Side-chain replacements in a nanobody against a ferric siderophore reductase

The target is an NADPH-dependent ferric siderophore reductase from Gammaproteobacteria. The site consists mostly of strands and loops, where nonpolar side chains lie among charged ones.

Target sequence: MIRLFRSRELPGETQAPVIEQVRHELRMRRLRVKDRQQLTPNMIRIVLEGDDLKGFTSQSPDDHVKVFLPQVSGEPAKRDYTPRRFDAQNNELTLDFAVHDAGPATAWAMLAQPGDWIDIGGPRASQKISGDIRHWLLIGDETALPAIARRIEELGNDDQVTALVSIAEDGDQQTFSSRAVLDSHWLTRESSARTDAIIEHLNSLALPPQTFCWIAGESSMVRSVRQYLLNERGISKPWIKASGYWKEGHADSAEHNL

Starting nanobody (VHH) sequence: EVQLVESGGGVVQPGGSLRLSCAASGFNLGEVIMYWYRQAAGIERELIASISSEGSKIYVDSVKGRFTISRDNSENTMYLQMNSLRAEDTGLYYCARILPDESSDDWWYFYWGQGTLVTVSS

Predicted starting complex, target first:
Amino acid sequence: MIRLFRSRELPGETQAPVIEQVRHELRMRRLRVKDRQQLTPNMIRIVLEGDDLKGFTSQSPDDHVKVFLPQVSGEPAKRDYTPRRFDAQNNELTLDFAVHDAGPATAWAMLAQPGDWIDIGGPRASQKISGDIRHWLLIGDETALPAIARRIEELGNDDQVTALVSIAEDGDQQTFSSRAVLDSHWLTRESSARTDAIIEHLNSLALPPQTFCWIAGESSMVRSVRQYLLNERGISKPWIKASGYWKEGHADSAEHNL
Amino acid sequence: EVQLVESGGGVVQPGGSLRLSCAASGFNLGEVIMYWYRQAAGIERELIASISSEGSKIYVDSVKGRFTISRDNSENTMYLQMNSLRAEDTGLYYCARILPDESSDDWWYFYWGQGTLVTVSS
């Protein structure tokens, strides 16, 4: 008997992830610091406010806004930051600043006070991830933590997520708000062993089918972890998104990689 | 095409006043953040003042209370009223805006006018 195989829904077929870019109208906004909070020893939360936030949109957890940081002379420094939370009802935008270097963004965040002004631009676009994803593996350092936390918050009851976060000290751990089944792993760094610790821990983790791997942070760590997942764990390219947010020993590289 | 044209510079004695203009074309000046910078000889440009799309104004400490930034959206022009001028205010004054750069990962750059010269001398 000849079977008719015209169905696209073959048993066991899995739809690979697709990343759709949604562009936004680029706009510079001048915002005022409403509140500054030391969230952890190495994370500063700034709540920004202003009517200029009307029409602000951010559709993906790993979107970026450009923060313009005044300098003694010359043009402002430009740094990319995650829109950690946007409250449209109150016109409030939250940015979390990792204290990981001596750069101008860290310096500004450490000294910011309510009433201070800052200019931001974007986001330029959102990269929306879809497909038959059953498990999210979120890997990063402090610079990726705002996006990781936002992703977890936006996942639903039917989702599973594993977070693997390299942090400077135990006090930097955060509690995530999650409807998804969440498995959190916090790796406190000993000196310069960030990459090896992450890969060693990944060796002990089961990666079930349909795991989407999201990696962000220091560029050499991101590159090595991506290669490990591709070569040692058999993860195919559509199931990985990797982004270098900064580079050790290079003051401006984070904004260029994002 | 975006254009910015500064005017109103000149020679003035200490304590005097000048009003600078920045005429914009190719965009609506009231929809963006606009900046005034100045450049003394041998020094990088420094921020003087800025005005946001909503009209909020920022001044550096050295000019606060002496300079006033404003704009007229119907004329698409920004102004800098400079009072109580000092010798240190001598320099080339630029208006600027930040523009998106569609072709690069650093998707923002500064666009400058040609500048107008202010000389404060006795």

Residues are numbered sequentially along each chain, not by an antibody scheme. All structures and outcomes here are computational predictions, judged at the interface, and none is a measurement. Every replacement is in the binder, and each variant is made from and compared with the baseline, the best design so far.

Q: True or false: with W107I, the binder is predicted to bind less well than the starting baseline.

A: False; it is predicted to bind better. In CDR3, W107 lies against target L26, K66, G121, G122 and R124, whereas isoleucine finds no lasting partner. Nearby, binder D105 gains a salt bridge to target R23, and D101 a backbone hydrogen bond to target R124. Binder D106 trades salt bridges with target K66 and K78 for a hydrogen bond to H64, and binder W108 leaves target R27. The benefit may come from the loop settling differently. W107I is carried forward.

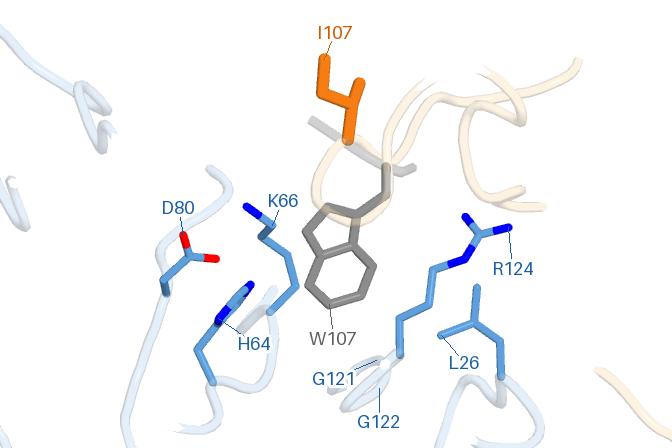
W107I near target L26, K66 and R124, with the old side chain gray, the new one orange and target residues blue. Dashes in these pictures mark polar contacts in a single prediction; a bond that most other predictions lack is treated as absent in the text.

Q: Does I98L leave predicted binding unchanged?

A: No, predicted binding goes down. Either side chain at this CDR3 position rests against target M28 and F68, though binder D106 loses a contact with target H256. Isoleucine branches closer to the backbone, which may suit this nonpolar patch better. I98 stays.

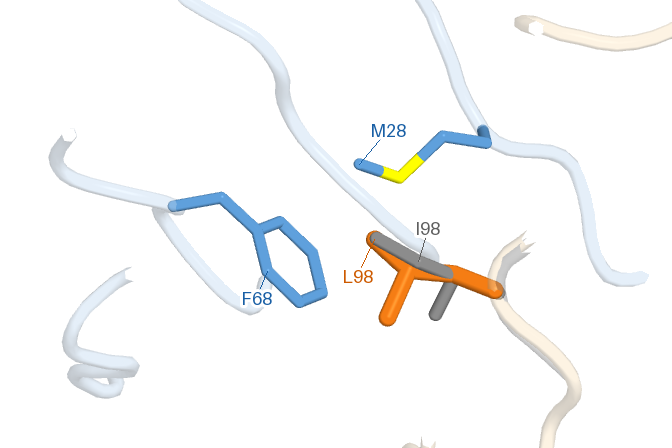
I98L beside target M28 and F68.

Q: Is modelled binding increased, decreased or unchanged by Y35W+S50D?

A: Greatly decreased. In CDR1, position 35 exchanges a hydrogen bond to target D119 for contact with M28. In CDR2, position 50 turns its hydrogen bond with target R30 into a salt bridge, but brings negative charge near target D119. Binder I33 also loses touch with target R29. Repulsion or added bulk could be responsible, and the pair is dropped.

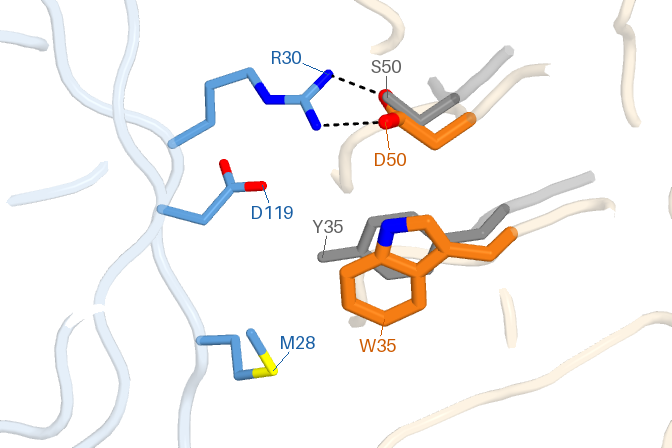
Y35W+S50D with target M28, R30 and D119.

Q: True or false: S56I weakens predicted binding relative to the baseline.

A: False; predicted binding improves. S56 in CDR2 touches target W117 and makes a backbone hydrogen bond to target R30. Isoleucine keeps both and also leans against R30, so the larger nonpolar side chain probably covers this surface more fully. S56I joins W107I in the baseline.

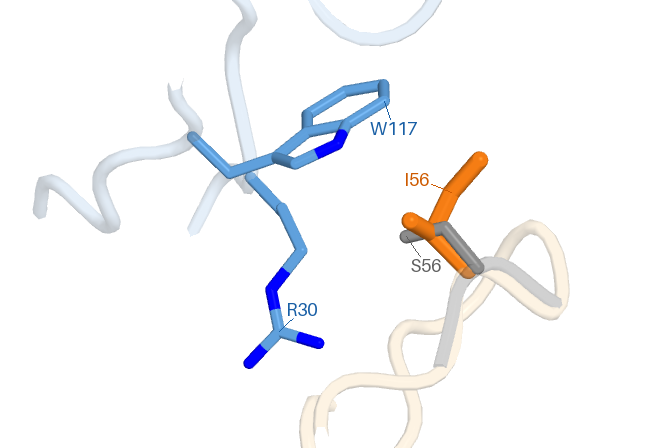
S56I next to target R30 and W117.

Q: Is binding expected to stay the same with I33P?

A: No, it is expected to fall sharply. I33 in CDR1 nestles among target M28, R29, R30 and D119, and with proline the binder cannot be placed reliably on the target. Proline restricts the backbone and lacks an amide hydrogen, so it may distort the region as well as remove packing. I33 is retained.

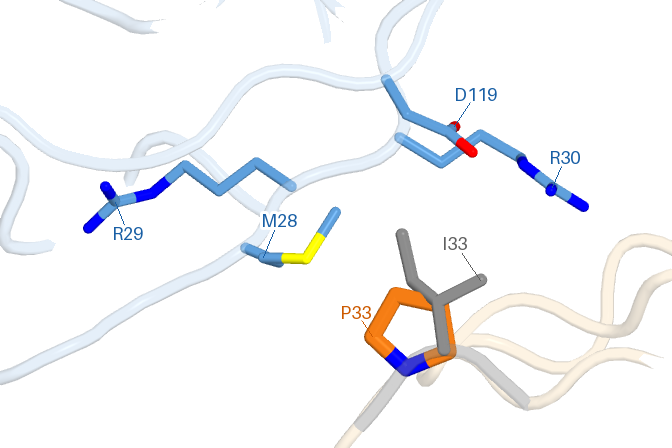
I33P overlaid on the earlier design's pose, with target M28, R29, R30 and D119.

Q: Classify the predicted effect of S50Y+W108Q on binding as increased, decreased or unchanged.

A: Decreased, by a wide margin. In the baseline, S50 hydrogen-bonds to target R30, while W108 in CDR3 sits against target L26, M28, K66, F68 and G121. The variant's position on the target is uncertain. Tyrosine may crowd its neighbors, or polar glutamine may serve poorly in place of an aromatic ring. Neither is kept.

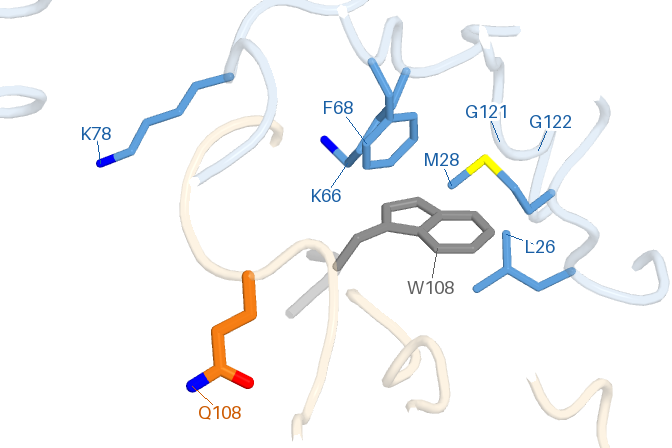
W108Q among target L26, M28, K66 and F68.

Q: True or false: with D101E, the binder is no longer expected to bind as well as the baseline.

A: False; it is expected to bind about as well. Both acids at this CDR3 position only graze target R124, so the extra length seems to matter little. The baseline keeps D101.

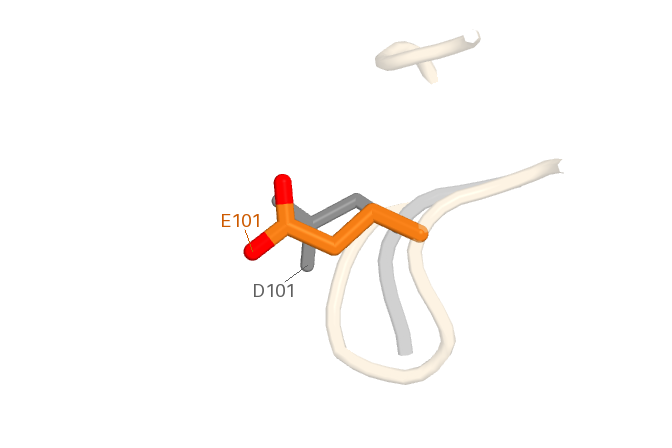
D101E, with no target residue near enough to be drawn.

Q: Does I33Q+D101L leave computed binding unchanged?

A: No, computed binding drops steeply. The replacements remove an isoleucine seated against target M28, R29, R30 and D119 and an aspartate that just brushes target R124. No dependable bound arrangement emerges. Those old contacts make position 33 the likelier cause, but losing the charge at 101 could also matter. The baseline stands.

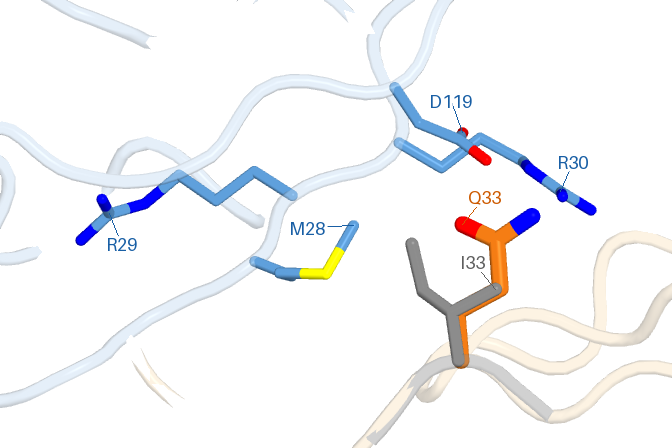
I33Q placed on the earlier design's pose, beside target M28, R29, R30 and D119.

Q: Does S50R+D106A increase predicted binding, decrease it or leave it unchanged?

A: It decreases predicted binding greatly. In the baseline, S50 hydrogen-bonds to target R30, and D106 in CDR3 makes a backbone hydrogen bond to target K66 while lying near the like-charged target D80. The variant has no trustworthy placement. An arginine facing target R30 could bring repulsion and crowding, though the alanine's share is unknown. Both are discarded.

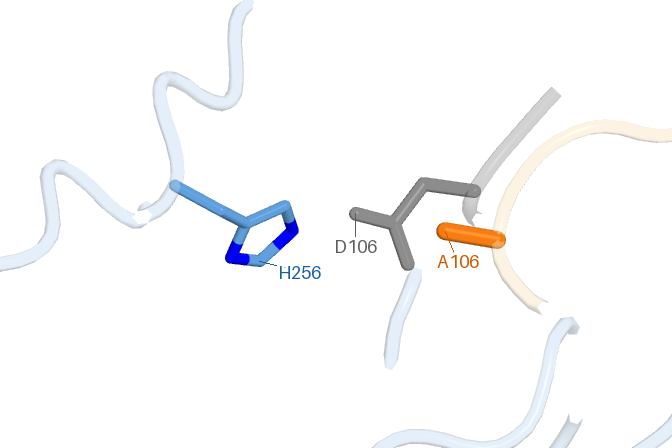
D106A superimposed on the earlier design's pose, with target H256.

Q: True or false: I107W+W108F lowers modelled binding.

A: False; modelled binding rises. Where I107 has no lasting partner, the restored tryptophan meets target L26, H64, V65, K66, G122, P123 and R124. F108 preserves the contacts of W108, including the backbone hydrogen bond to target K78. Binder D105 gives up target Q21 and R23 and takes over the backbone bond to target K66 from binder D106, which now touches target K78. Binder E102 gains a backbone bond to target R124.

Since removing W107 helps when its neighbor is W108, the smaller phenylalanine may let it seat better, although this variant cannot apportion the credit. Both replacements enter the baseline, alongside S56I.

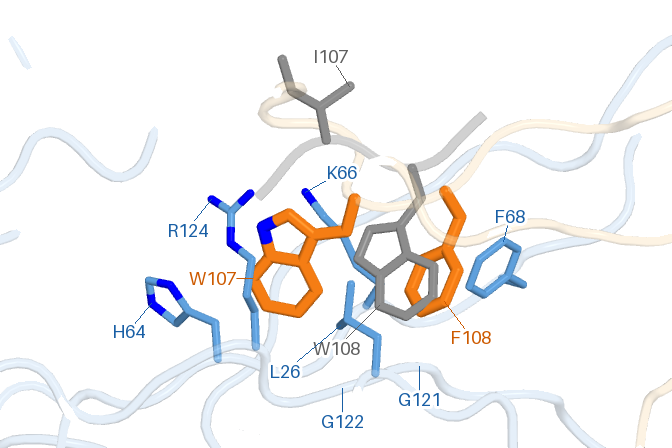
I107W+W108F with target L26, H64, K66, F68 and R124.

Q: Does I51V leave predicted binding unchanged?

A: Yes, essentially unchanged. Isoleucine and valine at this CDR2 position both make only glancing contact with target R30, so the shorter side chain apparently gives up little. I51 remains.

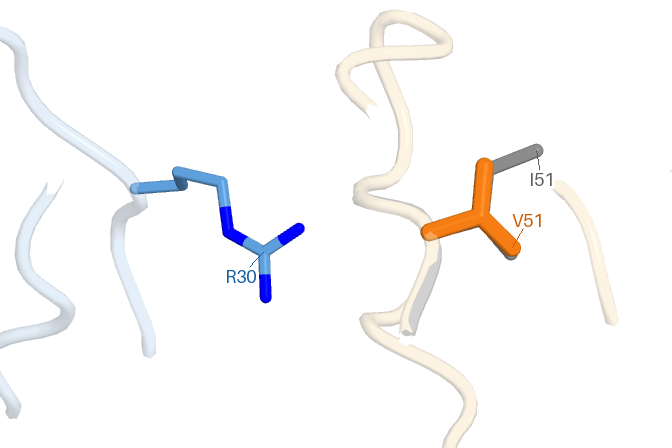
I51V near target R30.

Q: Classify computed binding with S52Y+W107E as increased, decreased or unchanged.

A: Strongly decreased. In CDR2, Y52 keeps serine's contact with target R30 and adds a hydrogen bond to target D52, but binder E54 and I56 lose their hydrogen bonds to target D52 and R30, respectively. E107 forms a salt bridge with target R124 and a hydrogen bond to H64, while surrendering most of tryptophan's packing. The new polar bonds seem not to repay these losses, and the pair is set aside.

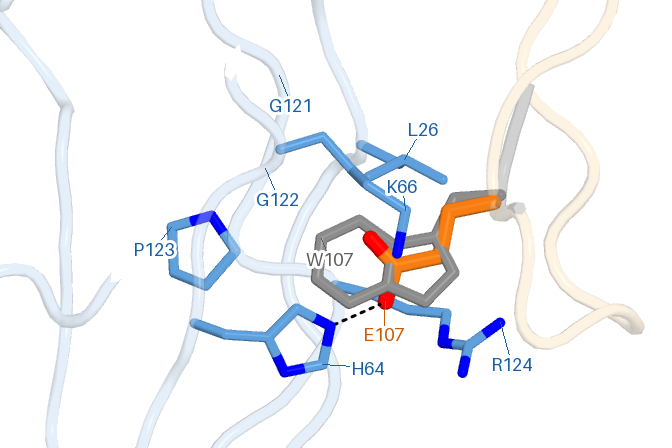
W107E among target L26, H64, K66 and R124.

Q: True or false: with I56D+I98E, the binder is predicted to bind less well than the baseline.

A: True, it is predicted to bind far less well. I56 lies against target R30 and W117, and I98 against target M28 and F68. With acids at both positions, the binder has no clear place on the target. Burying charge against nonpolar surfaces is costly, which could explain the loss at either position. Both isoleucines stay.

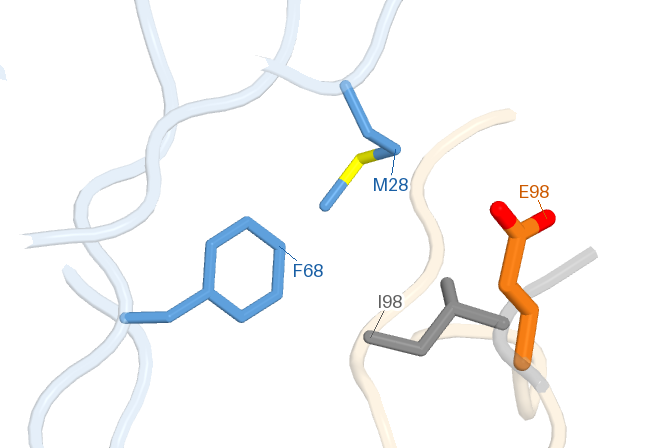
I98E beside target M28 and F68.

Q: Is modelled binding the same after I58R?

A: No, modelled binding is much weaker. Arginine at this CDR2 position still touches target R30 and W117, while binder D106 loses a salt bridge to target K78. The local contacts do not explain so large a drop, though positive charge beside target R30 may contribute. I58 is kept.

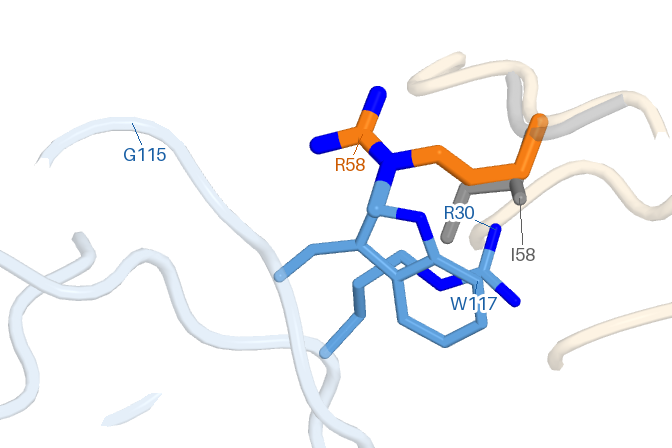
I58R with target R30, G115 and W117.

Q: Is predicted binding increased, decreased or unchanged with I33T+P100V?

A: Sharply decreased. Unlike isoleucine, T33 misses target M28 and scarcely reaches R30 and D119, and binder F108 also loses target M28. In CDR3, V100 retains proline's contact with target L26. Thinner packing around target M28 is a plausible cause, but losing proline could also loosen the loop. Neither replacement is adopted.

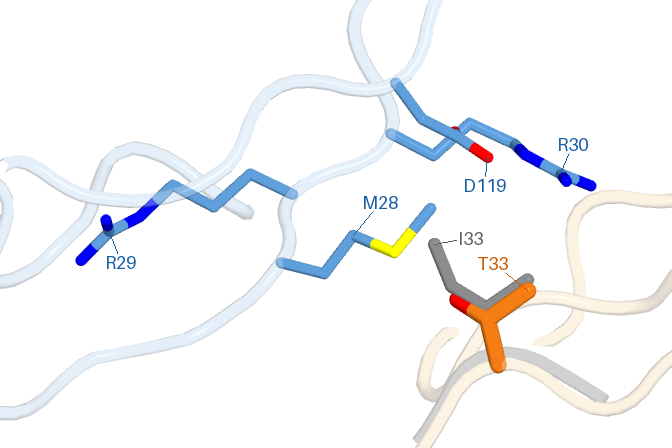
I33T near target M28, R29, R30 and D119.

The best design overall is the baseline reached with I107W+W108F. Because position 107 returns to tryptophan, it differs from the start only by S56I+W108F. It is predicted to bind far better than the start, and its interface is modelled with confidence.

Final sequence: EVQLVESGGGVVQPGGSLRLSCAASGFNLGEVIMYWYRQAAGIERELIASISSEGIKIYVDSVKGRFTISRDNSENTMYLQMNSLRAEDTGLYYCARILPDESSDDWFYFYWGQGTLVTVSS

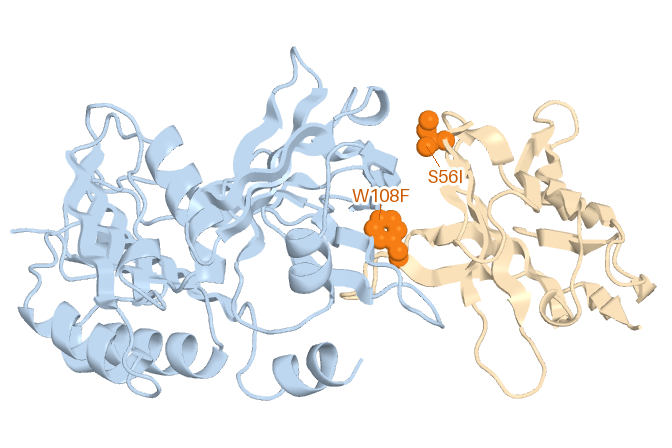
The whole final complex, with the target pale blue, the binder pale orange and the side chains changed by S56I+W108F as orange spheres.

For this target, the predictions favor well-fitted nonpolar side chains. Isoleucine suits binder position 33 against target M28, R30 and D119, positions 56 and 58 against target R30 and W117, and position 98 against target M28 and F68. In CDR3, they favor tryptophan at 107 paired with phenylalanine at 108, covering the surface around target L26 and K66. Polar contacts surround this packing in the best design: the small S50 hydrogen-bonds to target R30, and the acidic E102 and D106 pair with target R23 and K78. Conservative replacements at binder positions 51 and 101 make little difference.

The predictions argue against proline at binder position 33, arginine at 58 and even leucine at 98. Less certainly, because the evidence comes from paired replacements, they also disfavor enlarging the serines at 50 and 52, or putting polar or charged side chains at 33, 56, 98, 107 and 108.